# Swapping side chains on a nanobody against a Magnetospirillum aldolase

The surface this nanobody covers on its target, an aldolase from Magnetospirillum, is mostly helical, with a short stretch of loop at one edge. Exposed phenylalanines sit there among arginines and acidic side chains. The target sequence may represent just one domain of the protein.

Target: MDGPATRHDAKFSHDQDRAFRARIRAVRALGQWAAGRLGLAGAEAESYARSLVETDFELPGDDDVIARLMADLPAGSVGAEEIRLKLLSLIAEEEAGS

Starting nanobody (VHH): EVQLVESGGGLVQTGGSLRLSCTASGSISDFIVAGWYRQVPGTQYELVAGITSSGSLRYEDSVKGRFTISRDNAKNTLYLQMNSLKPEDTGMYYCAGFDFALDTGSWGQGTQVTVSS

Predicted starting complex, target first:
Amino acid sequence: MDGPATRHDAKFSHDQDRAFRARIRAVRALGQWAAGRLGLAGAEAESYARSLVETDFELPGDDDVIARLMADLPAGSVGAEEIRLKLLSLIAEEEAGS
Amino acid sequence: EVQLVESGGGLVQTGGSLRLSCTASGSISDFIVAGWYRQVPGTQYELVAGITSSGSLRYEDSVKGRFTISRDNAKNTLYLQMNSLKPEDTGMYYCAGFDFALDTGSWGQGTQVTVSS
Repeated sequence: MDGPATRHDAKFSHDQDRAFRARIRAVRALGQWAAGRLGLAGAEAESYARSLVETDFELPGDDDVIARLMADLPAGSVGAEEIRLKLLSLIAEEEAGS
Repeated sequence: EVQLVESGGGLVQTGGSLRLSCTASGSISDFIVAGWYRQVPGTQYELVAGITSSGSLRYEDSVKGRFTISRDNAKNTLYLQMNSLKPEDTGMYYCAGFDFALDTGSWGQGTQVTVSS
């Protein structure tokens, strides 16, 4: 019988905490980018970014966020793979900057 | 920055219940997302239950119908009611939240849950 997960590897817990914050910041940045393409600014852009963070939190993976942006942005202006790569780039930037 | 402290873990028999509490040093109403994560032995961290500032709820499939997340903004406390506990629920449980306006995240130190057969 395996013992409990221990107080876990301290490095592992720190990495999970960093990933948690980095993902939220990355999705907020993605939302600001999309809001700009929608012509939103100030409070409206922040509201859009907030709602995208909530969308990301509600279901696992990237698909719901990508689908949301594909539906919101002008048809043909960006592709789903472009959005996925943008999100991955933003996550990497947030993890490096933290 | 808001500090989070988990409590309520312990040893319980299969079929039992526990209520985890996560007390914040400041307001939790500013958290865009908040939730409970766990590390079950031999696995990665997983979101067990979460709640957004708009009130949307998310549960990991294996806990649906058994666990309930809630929050009490007046007490700055997030709860996880855990019913019908199983040995596979054994793990370290962490509270986490993110304050969107302050651009800061918080992750607690964890509380151990051990479910014996």

Residues are numbered sequentially along each chain, not by an antibody scheme. All structures are models, and computation rather than experiment decides whether a swap strengthens, weakens or maintains binding. Each candidate is built from, and compared with, the best design so far, called the template.

## Ile32Arg

What happens when binder Ile32, in CDR1, becomes arginine? Predicted affinity is far lower. Isoleucine lies against target Arg50, Val53 and Glu54, whereas the arginine candidate cannot be placed reliably. A long, charged side chain may be a poor match for Val53 and may repel Arg50.

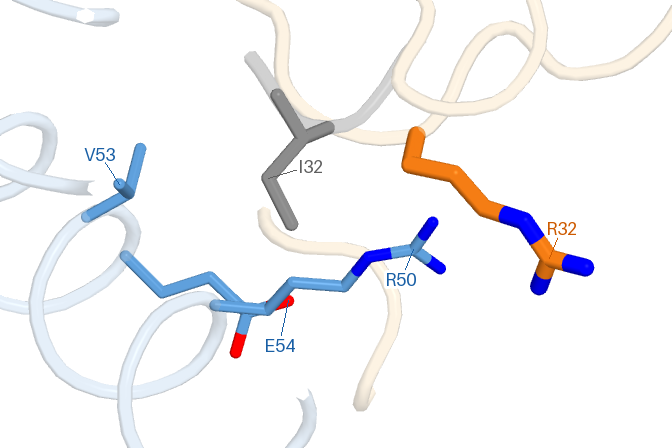
Ile32Arg beside target Arg50, Val53 and Glu54, with the old side chain gray, the new one orange and target residues blue. Here and below, any dashes link polar atoms that lie close in one sampled model; the description keeps to bonds found in a majority of the models.

## Phe100Arg

How does arginine fare in place of Phe100 in CDR3? It is predicted to diminish binding sharply. The phenylalanine contacts target Arg28, Glu46, Ala49, Arg50 and Val53, and its backbone hydrogen-bonds to Arg28. The candidate has no dependable pose, but positive charge between two target arginines is a plausible problem.

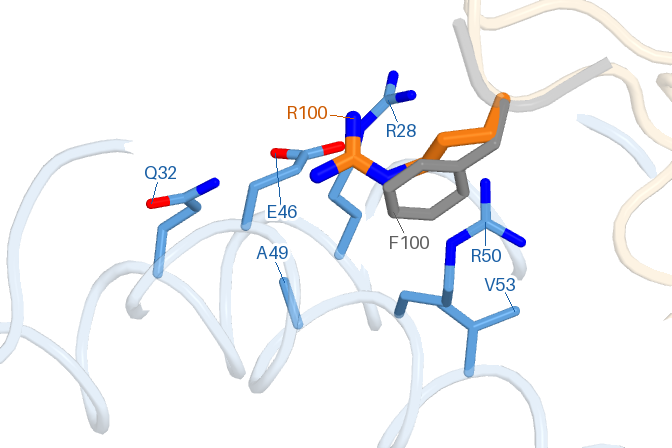
Phe100Arg, laid onto the earlier design's pose, near target Arg28, Glu46, Ala49, Arg50 and Val53.

## Phe98Thr

What does threonine do at CDR3 position 98? Predicted binding is weaker. Phe98 spans target Phe20, Arg21, Ile24 and Arg25, while threonine reaches only Phe20. Binder Asp103 also loses its salt bridge and backbone hydrogen bond to Arg25. New contacts from binder Leu102 to Arg25 and Gly105 to Arg21 apparently fail to compensate.

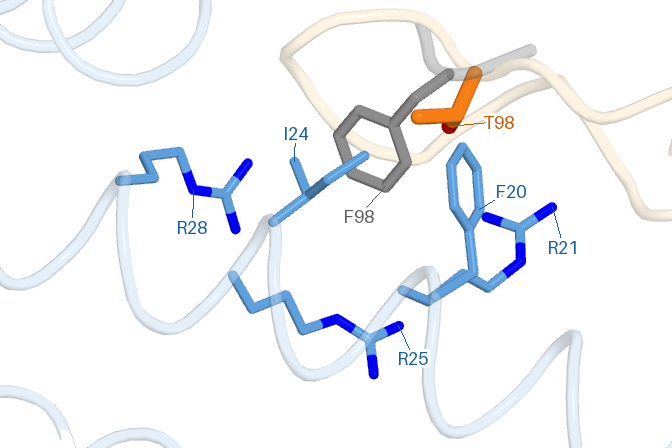
Phe98Thr with target Phe20, Arg21, Ile24, Arg25 and Arg28.

## Phe98Leu

And leucine at the same position? This swap is expected to reduce affinity greatly, and the modelled placement is too uncertain to yield contacts. Both replacements suggest that the patch around target Phe20 and Ile24 prefers a broad aromatic ring. Why leucine fares worse than threonine is unexplained.

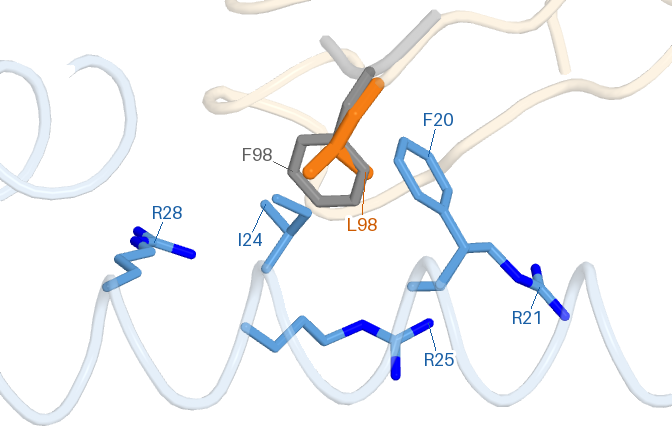
Phe98Leu with target Phe20, Arg21, Ile24, Arg25 and Arg28.

## Ile51Val

Does shortening CDR2 residue Ile51 to valine matter? Predicted affinity is essentially unchanged, and the template stays. Either side chain only grazes target Phe57, so a methyl group probably makes little difference. Nearby, binder Ser54 gains a backbone hydrogen bond to Glu54, and binder Arg58 loses touch with Pro60.

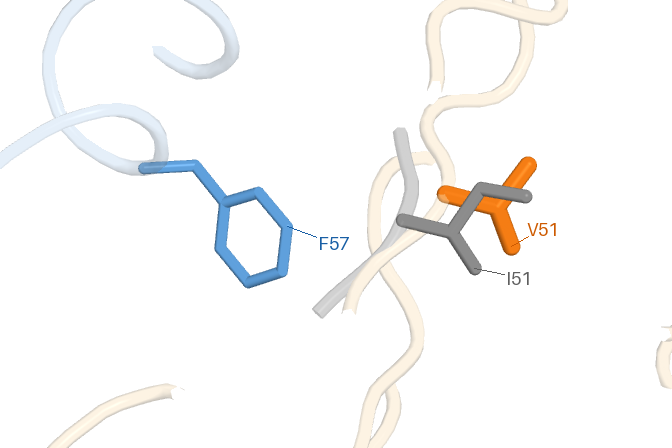
Ile51Val beside target Phe57.

## Phe100Pro

What follows from proline at binder position 100? Predicted binding is much weaker, with no trustworthy pose. Proline lacks an amide hydrogen and restricts the backbone, so it may distort CDR3 where the template's main chain bonds to target Arg28.

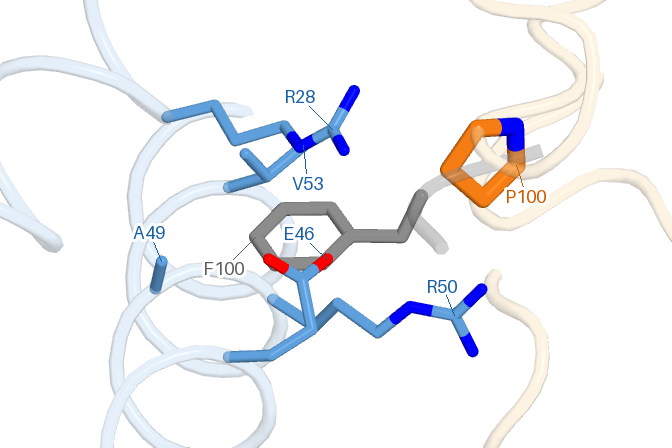
Phe100Pro among target Arg28, Glu46, Ala49, Arg50 and Val53.

## Ser56Met

What is the effect of methionine replacing Ser56 in CDR2? Predicted binding holds about level, and the swap is not kept. Serine touches and hydrogen-bonds to target Glu58, while methionine keeps only the touch. That bond seems to be worth little, perhaps because water can satisfy the glutamate equally well.

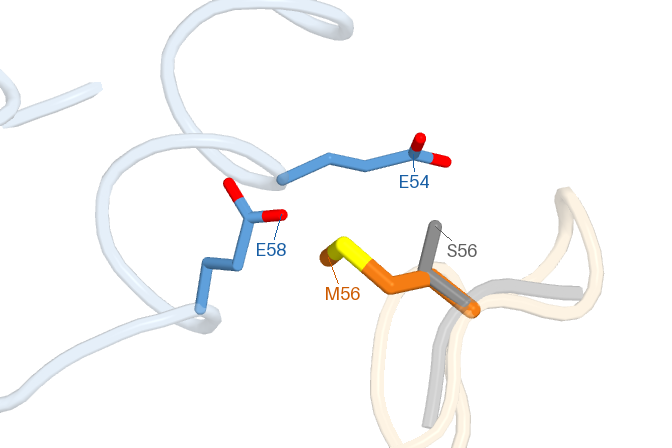
Ser56Met near target Glu54 and Glu58.

## Ser54Phe

How does phenylalanine compare with Ser54, also in CDR2? Predicted affinity is lower. The serine hydrogen-bonds to target Glu54, but the ring merely rests against it. Covering a carboxylate while removing one of its polar partners is a likely cost.

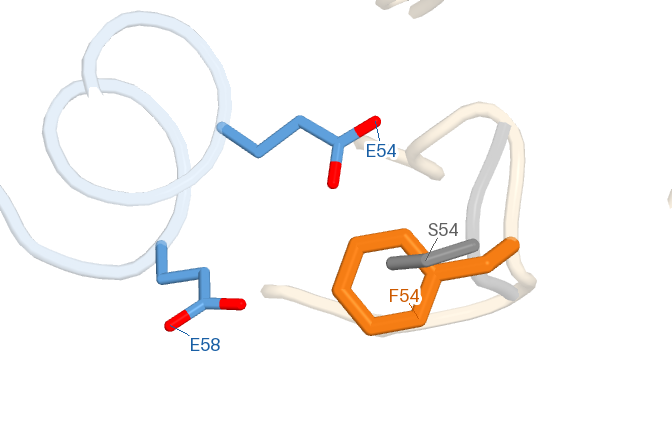
Ser54Phe near target Glu54 and Glu58.

## Phe100Leu

What about leucine at binder position 100? It is expected to enhance affinity, and this candidate becomes the template. Leucine keeps the backbone hydrogen bond to target Arg28 and lies against Arg28 and Arg50, giving up Glu46, Ala49 and Val53. Binder Ser54 adds a backbone bond to Glu54, while Asp103 no longer rests against Arg28.

The reduced contact does not explain the gain. Leucine may simply fit more comfortably, without arginine's charge or proline's backbone constraint.

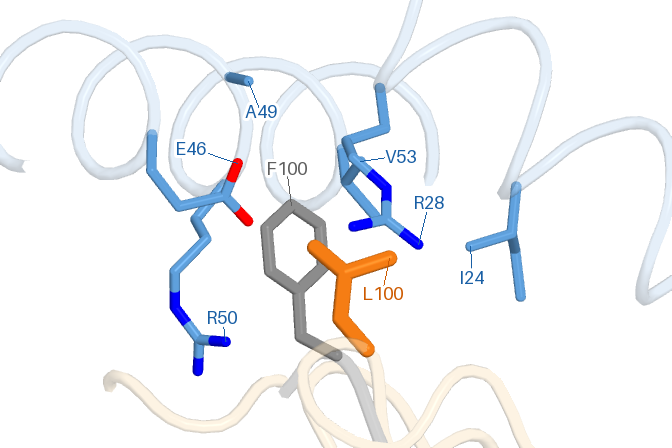
Phe100Leu with target Ile24, Arg28, Glu46, Ala49, Arg50 and Val53.

## Ile32Phe and Ser54Gly

What results from phenylalanine at binder position 32 together with glycine at 54? The pair is predicted to diminish binding greatly. Phe32 keeps target Arg50 and Val53 but trades Glu54 for Ile24. Gly54 retains only a backbone bond to Glu54, which also loses its bond from binder Ser53 and gains others from Thr52 and Ser56.

Framework residues Tyr37 and Leu47 leave target Phe20 and Phe57, respectively, suggesting that the nanobody shifts. Neither swap can be blamed alone.

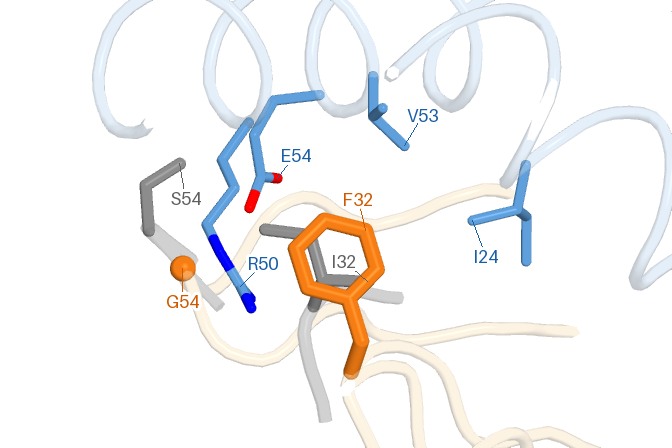
Ile32Phe and Ser54Gly with target Ile24, Arg50, Val53 and Glu54.

## Thr52Val and Ser56Gly

How do valine at 52 and glycine at 56 act together in CDR2? Predicted binding is stronger, and both swaps enter the template. Valine keeps threonine's contacts with target Glu54 and Phe57 and adds Glu58. Glycine gives up the hydrogen bond to Glu58 and hardly meets it, while binder Ser53 gains a backbone bond to Glu54.

A nonpolar neighbor may suit Phe57, and glycine may let the loop settle, but their contributions cannot be separated.

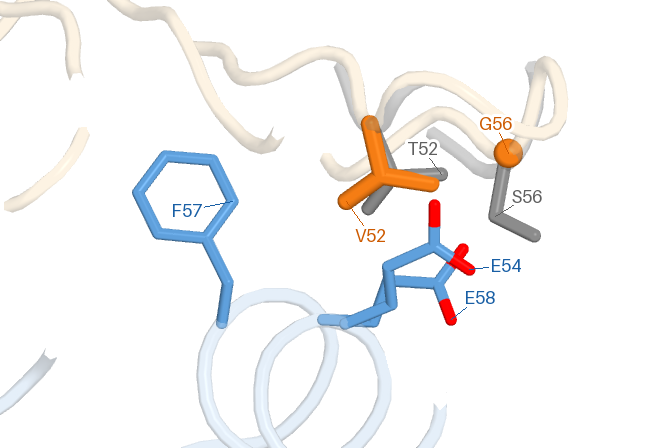
Thr52Val and Ser56Gly with target Glu54, Phe57 and Glu58.

## Gly105Ser

What comes of giving CDR3 residue Gly105 a serine side chain? Predicted affinity is higher, so the swap is carried forward. Glycine only brushes target Arg21, whereas serine sits against Phe20 and Arg21 and hydrogen-bonds to Asp17. Binder Trp107 also gains a bond to Asp17.

Filling this small gap seems to outweigh the losses: binder Gln39 leaves Phe12, Phe98 leaves Arg25, and Ser53 drops its side-chain bond to Glu54.

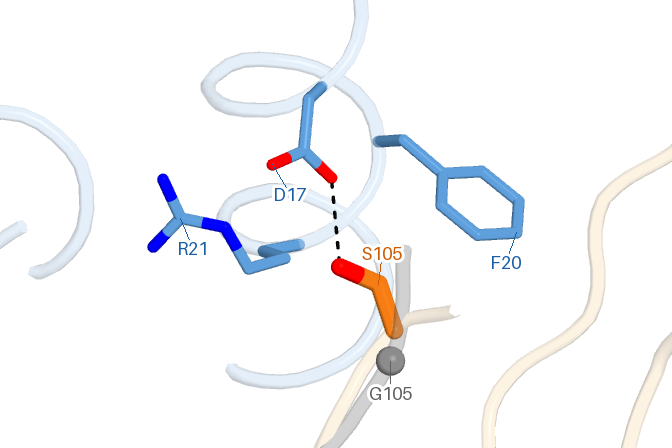
Gly105Ser with target Asp17, Phe20 and Arg21.

## Gly56Met and Ser105Asp

What if binder position 56 takes methionine while 105 takes aspartate? Predicted affinity is far lower. Asp105 stays against target Phe20 and Arg21 and forms a salt bridge with Arg21, but the bond to Asp17 disappears. Met56 contacts Glu58 as binder Val52 loses it, and the CDR2 hydrogen bonds to Glu54 are rearranged and thinned.

Aspartate may repel Asp17, or methionine may crowd the revised loop. Methionine's earlier neutral result came from a different template, so it cannot settle the matter.

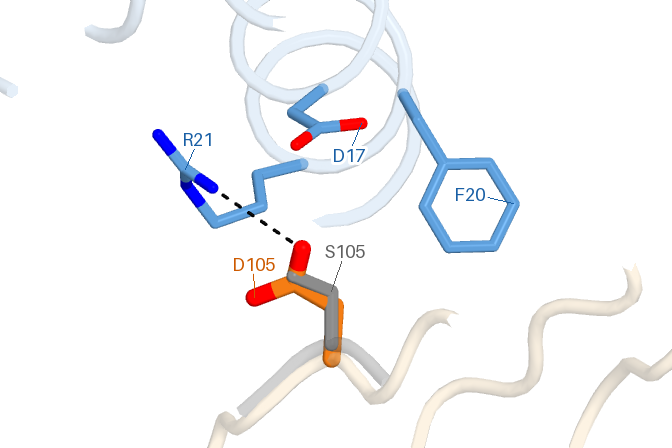
Ser105Asp with target Asp17, Phe20 and Arg21.

## Gly97Trp

What does tryptophan do in place of Gly97 in CDR3? It is expected to reduce affinity steeply. Like glycine, it scarcely reaches target Phe20. Elsewhere, binder Asp30 gains a salt bridge to Arg50, Ser53 regains a bond to Glu54, and Arg58 loses Leu59. These contacts do not account for the drop, which may reflect strain within the nanobody.

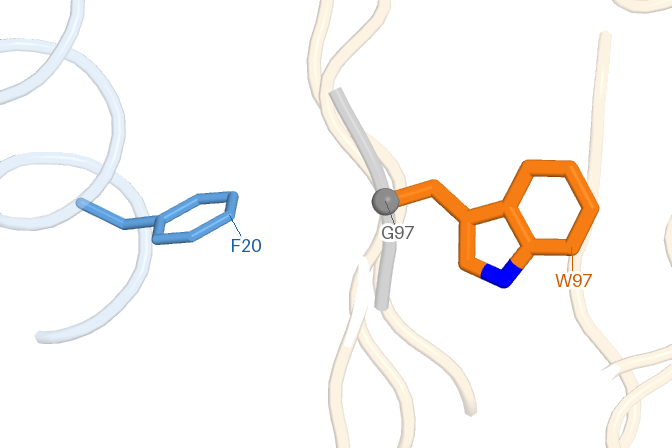
Gly97Trp near target Phe20.

## Arg58Lys

Can lysine stand in for Arg58 in CDR2? Predicted binding is weaker. Arginine hydrogen-bonds to the backbone of target Phe57 and lies along Glu58, Leu59 and Pro60, while lysine keeps only Glu58. With the charge conserved, the reach and shape of the guanidinium group probably matter.

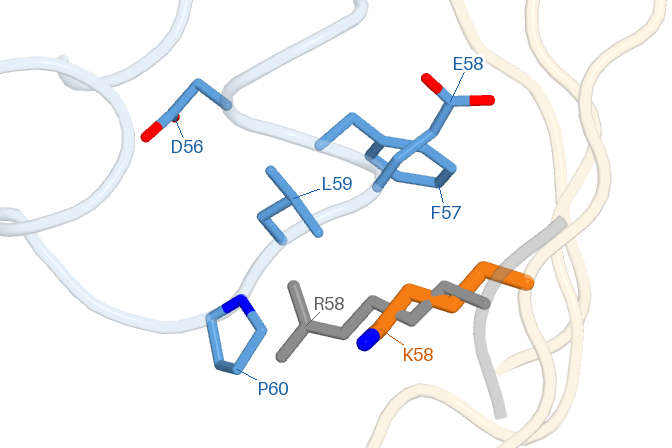
Arg58Lys with target Asp56, Phe57, Glu58, Leu59 and Pro60.

## Ser105Ala

What happens when binder Ser105 is trimmed to alanine? Predicted affinity is about the same, and the template keeps serine. Alanine loses the hydrogen bond to target Asp17 but still meets Phe20 and Arg21. Serine's advantage over glycine therefore seems to come from having a small side chain, more than from its hydroxyl.

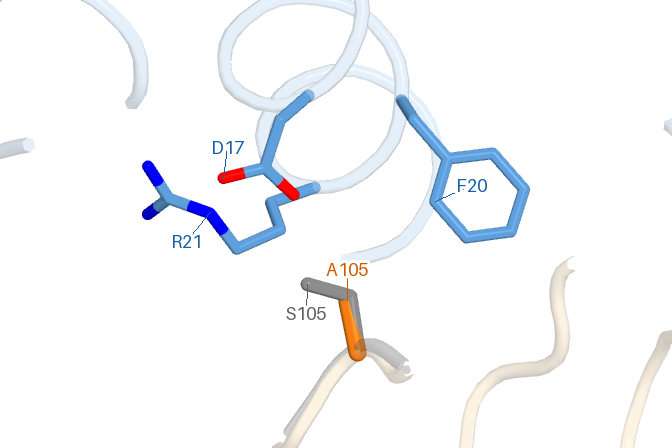
Ser105Ala with target Asp17, Phe20 and Arg21.

## The resulting nanobody

The best design carries Thr52Val, Ser56Gly, Phe100Leu and Gly105Ser. Its predicted binding is much stronger than that of the starting nanobody, and its interface is modelled with confidence.

Final sequence: EVQLVESGGGLVQTGGSLRLSCTASGSISDFIVAGWYRQVPGTQYELVAGIVSSGGLRYEDSVKGRFTISRDNAKNTLYLQMNSLKPEDTGMYYCAGFDLALDTSSWGQGTQVTVSS

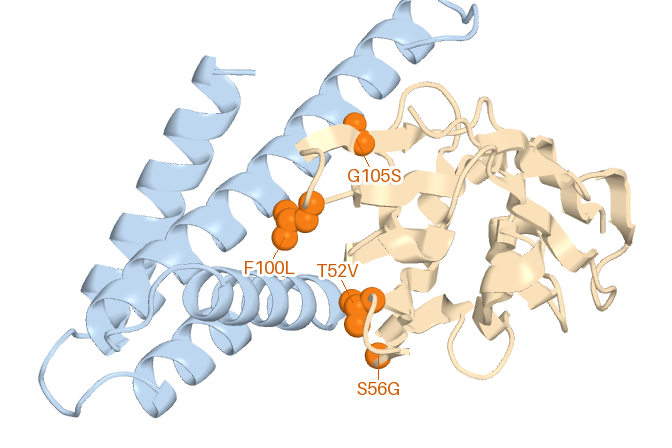
The final complex, with the target pale blue, the binder pale orange and side chains that differ from the start shown as orange spheres.

## What this target wants

The predictions favor nonpolar cover for the target's exposed rings. Binder Val33, Tyr37, Ala96, Phe98 and Trp107 surround target Phe20, while Val33, Leu47 and Val52 meet Phe57. Among the side chains tried, position 98 does best with an aromatic ring, 32 with isoleucine and 100 with leucine. A small, uncharged serine or alanine suits 105, and valine at 52 is favored together with glycine at 56.

Polar contacts complete the modelled interface. Binder Ser53 and Ser54 bond to target Glu54, Arg58 to the backbone of Phe57, and the Leu100 backbone to Arg28. Binder Asp103 pairs with Arg25, though it is never varied.

The predictions argue against arginine at binder positions 32 and 100, proline at 100, bulky rings at 54 and 97, threonine or leucine at 98, and lysine at 58. They also disfavor pairing Phe32 with Gly54, or Met56 with Asp105. Here, a side chain that fits appears to matter more than an extra contact or salt bridge.